# Design review of a minibinder against a Leptospira thioesterase-like protein

The target was a thioesterase-like protein from Leptospira.

Target sequence: MNSQLKEFTYEIPVLWSQCDPNGHLNVGNFQVFLHEGRMVALEEAGFSYEKMREENIGPMILRSETDYKAEIRYPEAVIVITSFGELKGSRCKIFQKLIRKSDGKIACESVSDCILFDFSKKRPWKYPDSLLVAFGAK

Starting binder sequence: NNGFDASIFLDFLMTVDAFMNRVDNGEKLSKKDLNYYLQSAKYYKKEYEDMAAKAPPSPGLDLYKEILELFFAALEKASQ

The predicted pose of the binder on its target:
Amino acid sequence: MNSQLKEFTYEIPVLWSQCDPNGHLNVGNFQVFLHEGRMVALEEAGFSYEKMREENIGPMILRSETDYKAEIRYPEAVIVITSFGELKGSRCKIFQKLIRKSDGKIACESVSDCILFDFSKKRPWKYPDSLLVAFGAK
Amino acid sequence: NNGFDASIFLDFLMTVDAFMNRVDNGEKLSKKDLNYYLQSAKYYKKEYEDMAAKAPPSPGLDLYKEILELFFAALEKASQ
């Protein structure tokens, strides 16, 4: 039985400009929210964007599956929940949900296959123990 | 997605990583192990060629090609 993974949360307001004329969030912006959630989660885990840029190391999403379960309508705020599991060397799975703050309904679920990669050396980058601890994997 | 098989690419990356970790740790690989990785490299080169023939150019394919070249070079060095 897997222990419960660390969940990182981030609240993002829905902007009118992200919606169609009927106030429905455009499907592309679901992916924008998922991306923002991943970046905030990494920042909170101690792997900031500045560090990733300086080291030229970052996550590479190789495959993802996304289930769109409910509409998101303006006005709304979205809560992005992100966790990192199934960690093996340089690879992991990223589990994410988008939740409507107004009623707690899950609007979107996503699972991504990810590898941390050193773009200068062109090699997978092994997760340091500090990140494993921060993810709740150690 | 459009002819790019992410599962094959991921397996390839993990194979390269396994090899490079052993070399970086100073392990002297046996002839059997070097041959295994050489045969793996040939397999992933063939998979790359199949993907490149079907799929439009992409950063993923460019990276796959670059890593293949590095892997073969590292295997050559390890065989000396």
């Amino acid at each position: 039985m897997n222990s419960q993974l660390k969940e990182f949360t981030y609240e993002i307001p829905v902007l009118w400009s992200q919606c169609d004329p009927n106030g429905h969030l455009n499907v592309g912006n679901f992916q924008v929210f998922l991306h923002e959630g991943r970046m905030v989660a990494l920042e909170e885990a101690g792997f900031s964007y500045e560090k990733m840029r300086e080291e030229n190391i970052g996550p590479m999403i190789l495959r993802s599956e996304t289930d769109y379960k409910a509409e998101i309508r303006y006005p709304e705020a979205v809560i992005v929940i992100t966790s990192f599991g199934e960690l093996k060397g340089s690879r992991c799975k990223i589990f994410q949900k988008l939740i409507r703050k107004s009623d707690g309904k899950i609007a979107c679920e996503s699972v991504s296959d990810c590898i941390l990669f050193d773009f200068s050396k062109k090699r997978p980058w092994k997760y340091p123990d500090s990140l494993l601890v921060a993810f709740g994997a150690k | 997605n459009n002819g790019f098989d992410a599962s094959i690419f991921l397996d390839f990356l993990m194979t390269v990583d396994a090899f490079m970790n052993r070399v970086d740790n100073g392990e002297k690989l046996s002839k059997k192990d070097l041959n295994y990785y050489l045969q793996s490299a040939k397999y992933y080169k063939k998979e790359y060629e199949d993907m490149a023939a079907k799929a439009p150019p992409s950063p993923g394919l460019d990276l796959y090609k670059e890593i293949l070249e590095l892997f073969f070079a590292a295997l050559e060095k390890a065989s000396q």

All structures and binding effects here were computed rather than measured, and may be mistaken.

1. Mutating binder Lys32 to Glu was predicted to be harmless, and the starting design remained the reference, the best design so far. Neither side chain at this helix 2 position held a lasting contact with the target, which probably explains why the charge reversal was tolerated. A few helix 1 contacts shifted, to no net effect.

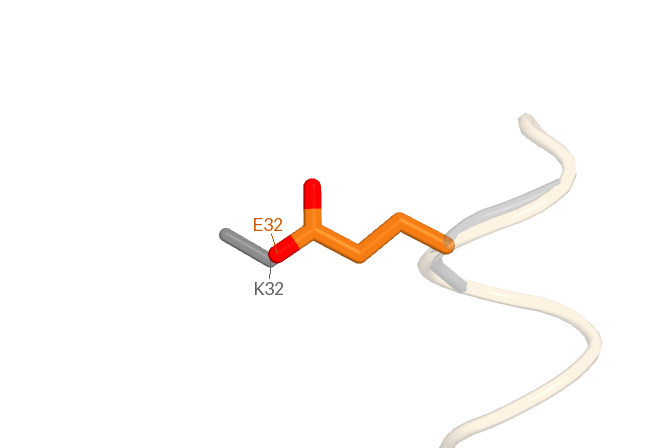
Lys32 to Glu, with the old binder laid onto the new pose, the old side chain gray and the new one orange; target residues, blue in other close-ups, are too distant to appear. Only one of the repeated predictions is pictured each time, with dashes for its possible hydrogen bonds; the text follows the consensus of the predictions, so the two can differ.

2. Changing binder Asp17 to Trp had a negative predicted effect. Asp17, on helix 1, had rested against target Pro124, and the variant could not be placed reliably on the target. A large indole may fit poorly where a small acid sat, but no dependable contacts were available to confirm this.

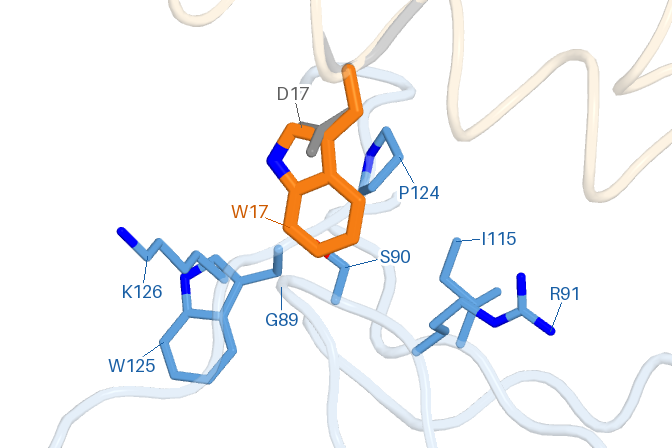
Asp17 to Trp, laid onto the reference pose, with target residues including Arg91, Pro124 and Lys126.

3. With Leu63 to Ala and Ile67 to Asn, the binder was predicted to bind much more weakly. Both helix 3 residues had leaned on target Phe117, and Leu63 also on target Met60. The variant had no well-defined binding position. Removing nonpolar cover from this hydrophobic patch was the likely cause, though the cost could not be divided between the mutations.

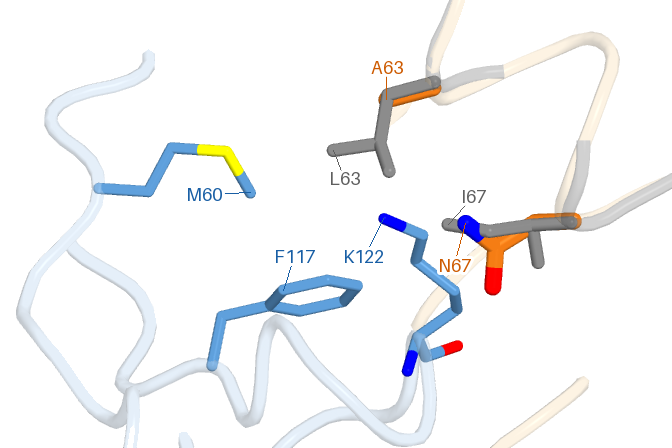
Leu63 to Ala and Ile67 to Asn, laid onto the reference pose beside target Met60, Phe117 and Lys122.

4. Binder Leu63 to Arg, made alone, was far inferior by the score. The leucine's packing against target Met60 and Phe117 gave way to an uncertain complex. Arginine would bring a charge onto a nonpolar surface, close to the like charge of target Lys122, and either mismatch could account for the loss.

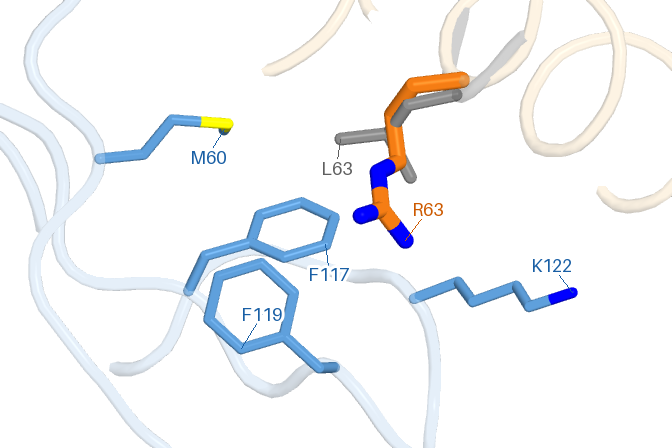
Leu63 to Arg, with target Met60, Phe117, Phe119 and Lys122.

5. The modelled interaction got much weaker when binder Leu13 to Ala was paired with Asn21 to Tyr. Leu13 had packed against target Ile115, whereas Asn21 had only grazed target Arg123. No trustworthy pose emerged for the variant. Alanine may have left a hydrophobic gap, or tyrosine may have been too bulky, and the two effects were not separated.

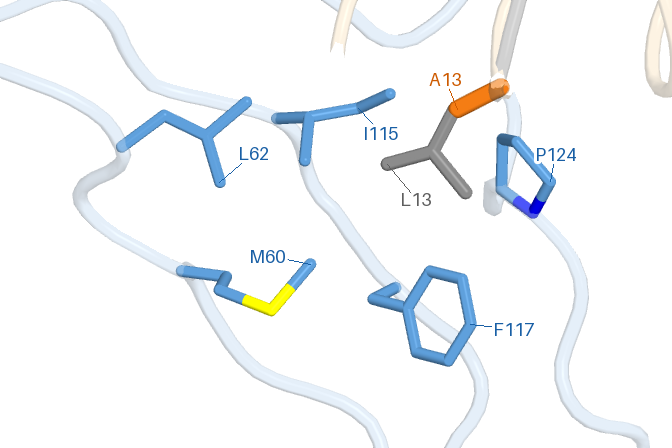
Leu13 to Ala, laid onto the reference pose, with target residues including Leu62, Ile115 and Phe117.

6. Together, binder Asp17 to Val and Leu63 to Met were predicted to be very harmful. The original residues had touched target Pro124 and the target's Met60 and Phe117 patch, respectively, and their replacements could not be located with confidence. Valine removed a charge and is less suited to helices than many unbranched residues, while methionine altered the packing shape. Either could have contributed.

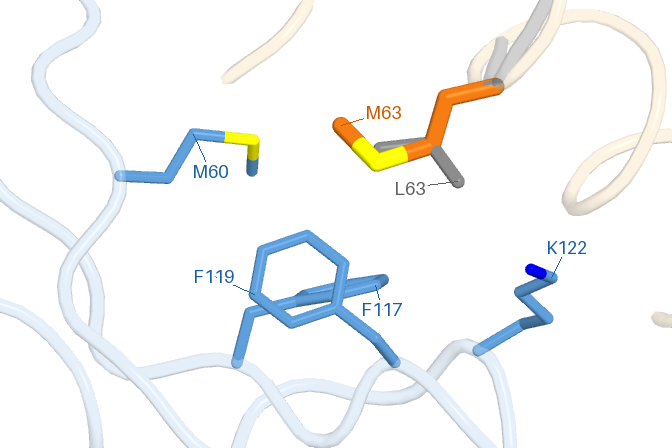
Leu63 to Met, laid onto the reference pose near target Met60, Phe117, Phe119 and Lys122.

7. Changing binder Met14 to Glu had a positive predicted effect, and this variant became the reference. Methionine had simply lain against target Arg91. Glutamate kept that packing and added a salt bridge, so charge pairing was the likely benefit. Binder Asp11 also paired with target Arg91, while binder Leu70 lost touch with target Lys122. Binder Leu13 reached target Phe117 and binder Asp17 bridged to target Arg123, but both contacts had appeared in variant 1 without a net gain.

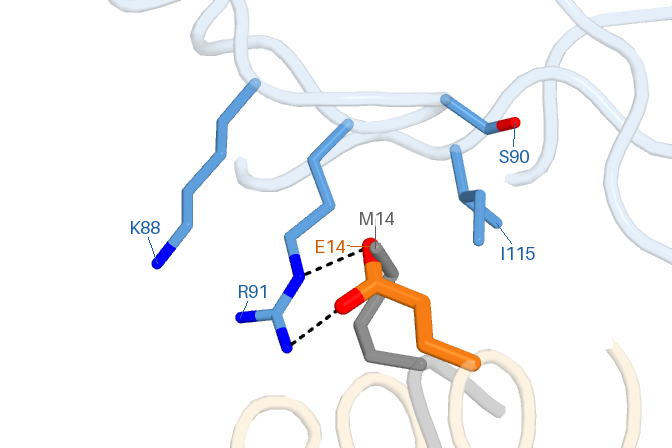
Met14 to Glu, with target Lys88, Ser90, Arg91 and Ile115.

8. The variant combining binder Leu10 to Tyr with Glu66 to Arg was predicted to bind far more weakly than the new reference. Leu10 had nestled among target Leu62, Arg91 and Ile115, and Glu66 had formed a salt bridge with target Lys122. The new complex was too uncertain to read. Crowding by the tyrosine ring and repulsion between arginine and lysine were both plausible.

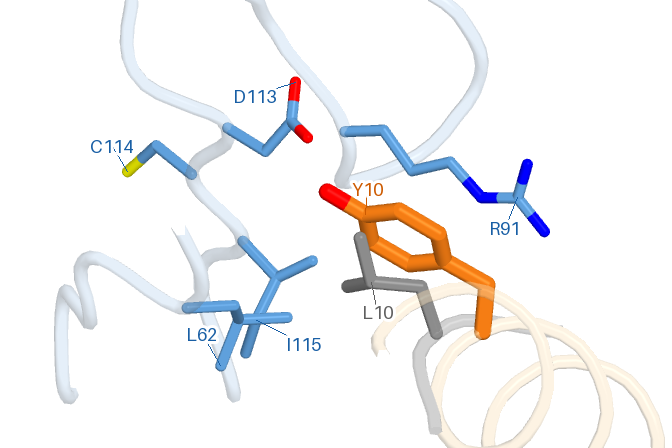
Leu10 to Tyr, with target residues including Leu62, Arg91 and Ile115.

9. Binder Leu10 to Met was superior by the score and was carried forward alongside Glu14. Methionine touched target Leu62, Arg91 and Ile115, just as leucine had, and elsewhere binder Leu63 lost a contact with target Lys122. The contacts therefore did not explain the gain. A flexible, unbranched chain may simply have fitted this surface better.

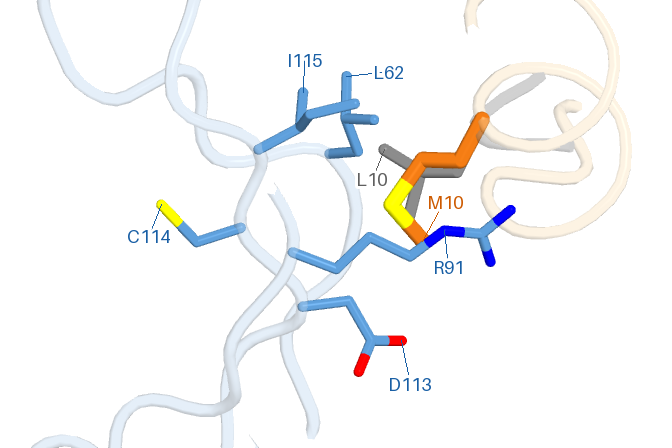
Leu10 to Met, with target residues including Leu62, Arg91 and Ile115.

10. The modelled interaction was essentially unchanged by binder Ser7 to Lys plus Lys42 to Ile, and neither was kept. Position 7 only brushed target Arg91 with either side chain, and position 42, on helix 2, had no consistent target partner before or after. Binder Leu63 regained its contact with target Lys122 without evident benefit.

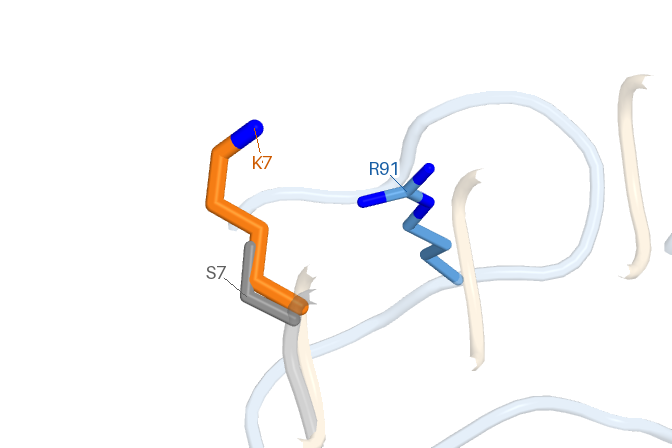
Ser7 to Lys, shown with target Arg91.

11. For binder Glu14 to Asp with Ile67 to Pro, the predicted effect was strongly negative. Glu14 had bridged to target Arg91, and Ile67 in this reference lay against target Lys122. The variant found no reliable placement. Proline could have disrupted helix 3, since it cannot donate a backbone hydrogen bond, and the shorter acid may have reached the arginine less well. Neither mutation was tested alone.

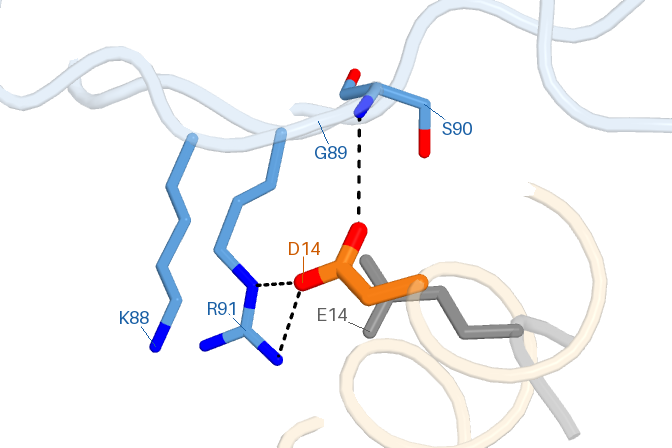
Glu14 to Asp, with target Lys88, Gly89, Ser90 and Arg91.

12. With Asn21 to Thr and Gly60 to Ile, the binder was predicted to bind more tightly, and both mutations entered the reference. Threonine preserved the hydrogen bond that Asn21 had by then formed with target Arg123. Isoleucine, on helix 3, reached target Leu62, where glycine had offered no stable contact. Binder Phe4 also settled against that leucine, and binder Asp17 gained a salt bridge with target Lys126. Fuller burial of target Leu62 was a reasonable explanation, although the credit belonged to the pair.

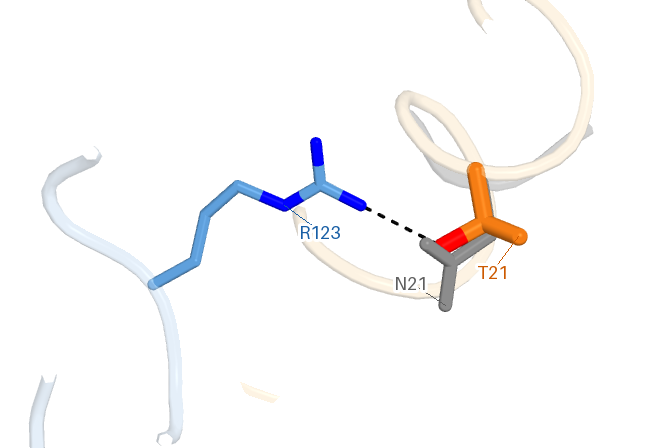
Asn21 to Thr, shown with target Arg123.

13. Binder Lys32 to Glu, repeated on the updated reference, had a neutral predicted effect and was not retained. As in variant 1, neither residue engaged the target in any sustained way, consistent with a position outside the interface.

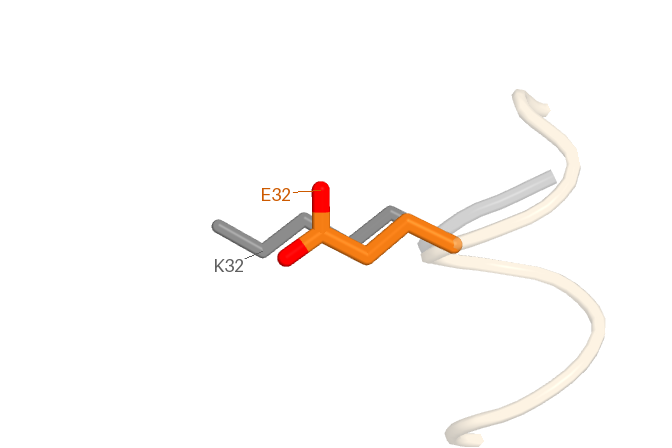
Lys32 to Glu, with the old binder laid onto the new pose and no target residue near enough to draw.

14. Lengthening binder Asp17 to Glu made the modelled interaction weaker. Aspartate had made salt bridges with target Arg123 and Lys126, along with a backbone hydrogen bond to that arginine. Glutamate still touched target Pro124, but traded those polar links for packing on target Gly89 and Ser90 and hydrogen bonding to the serine. Binder Phe4 and Thr21 also lost their contacts. Gains elsewhere, including a salt bridge from binder Glu14 to target Lys88, did not compensate. Because the charge was unchanged, side-chain length appeared to matter here.

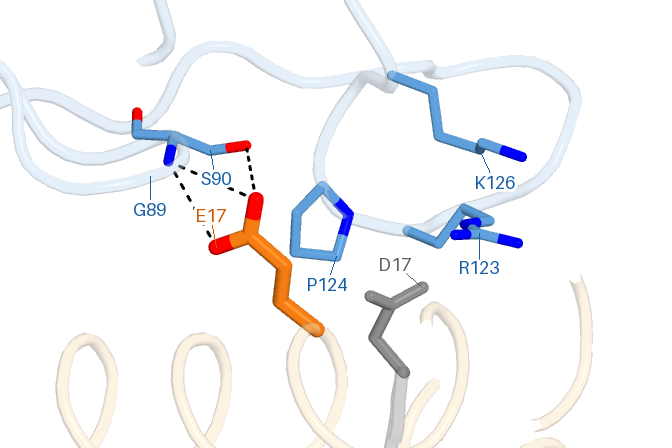
Asp17 to Glu, with target Gly89, Ser90, Arg123, Pro124 and Lys126.

15. On this reference, binder Asp17 to Trp was predicted to be very harmful. Unlike variant 2, it gave an interpretable pose, with the tryptophan against target Gly89, Ser90 and Pro124. The links from position 17 to target Arg123 and Lys126 were gone, as was the hydrogen bond from binder Thr21, and binder Phe4 and Ile60 came away from target Leu62. Added packing, such as binder Val16 on target Pro124, apparently could not replace them.

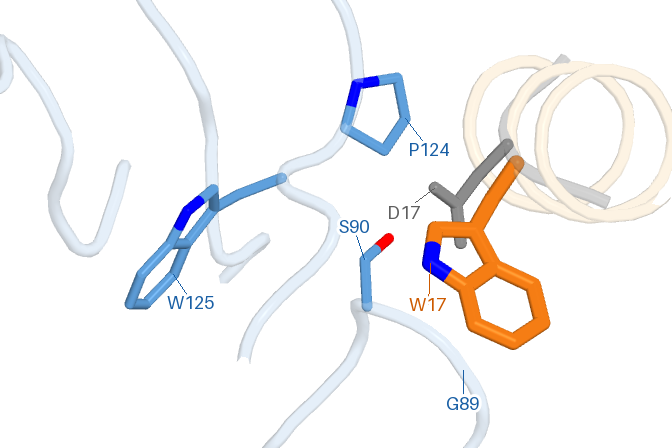
Asp17 to Trp, with the old binder laid onto the new pose beside target Gly89, Ser90, Pro124 and Trp125.

16. Binder Ile67 to Tyr was far inferior by the score. Tyrosine kept the packing against target Lys122 and added a hydrogen bond to its backbone, while binder Phe4 lost contact with target Leu62. These modest changes did not explain so large a drop, though the bigger ring may have disturbed how the helices sat on the target.

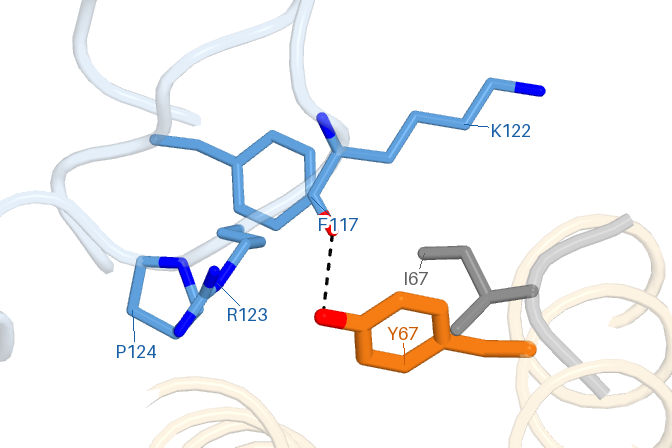
Ile67 to Tyr, with target Phe117, Lys122, Arg123 and Pro124.

The best design overall was variant 12, which carried Leu10 to Met, Met14 to Glu, Asn21 to Thr and Gly60 to Ile. It was far superior to the start by the score, and its interface was modelled with confidence.

Final binder sequence: NNGFDASIFMDFLETVDAFMTRVDNGEKLSKKDLNYYLQSAKYYKKEYEDMAAKAPPSPILDLYKEILELFFAALEKASQ

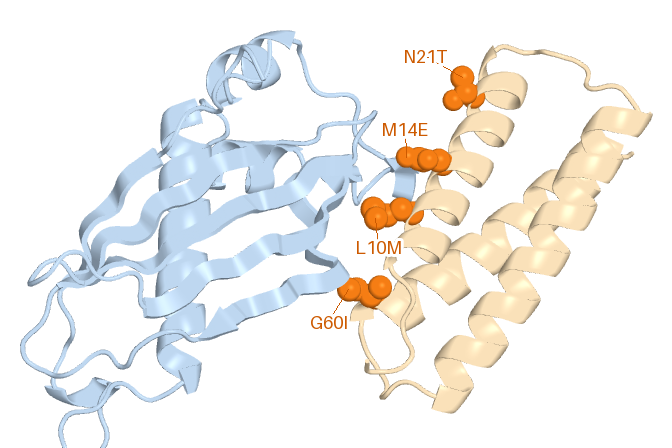
The whole final complex, with the target pale blue, the binder pale orange and the side chains that differ from the start as orange spheres.

The predictions favored a binder that covered the target's hydrophobic strand surface with nonpolar side chains, mostly from helices 1 and 3. Binder Phe4, Ala6, Phe9, Met10 and Ile60 gathered around target Leu62. Binder Leu13 covered target Ile115 and Phe117, and binder Leu63 covered target Met60 and Phe117. Single mutations supported methionine over leucine at position 10 and leucine over arginine at 63, whereas the evidence for Leu13 and Ile60 came only from paired mutations.

Around that core, the predictions favored acids facing the target's basic residues. Binder Asp11 and Glu14 paired with target Arg91, binder Asp17 with target Arg123 and Lys126, and binder Glu66 with target Lys122. Binder Asp24 and the small polar Thr21 also engaged target Arg123. Position 17 did best with the short aspartate, and position 67 with isoleucine.

The models argued against glutamate or tryptophan at binder position 17, arginine at 63 and tyrosine at 67, even where a new hydrogen bond formed. Less directly, they cautioned against trimming the core leucines, reversing the charge at 66 or placing proline in helix 3. The mutations tried at binder positions 7, 32 and 42 made little difference to predicted binding.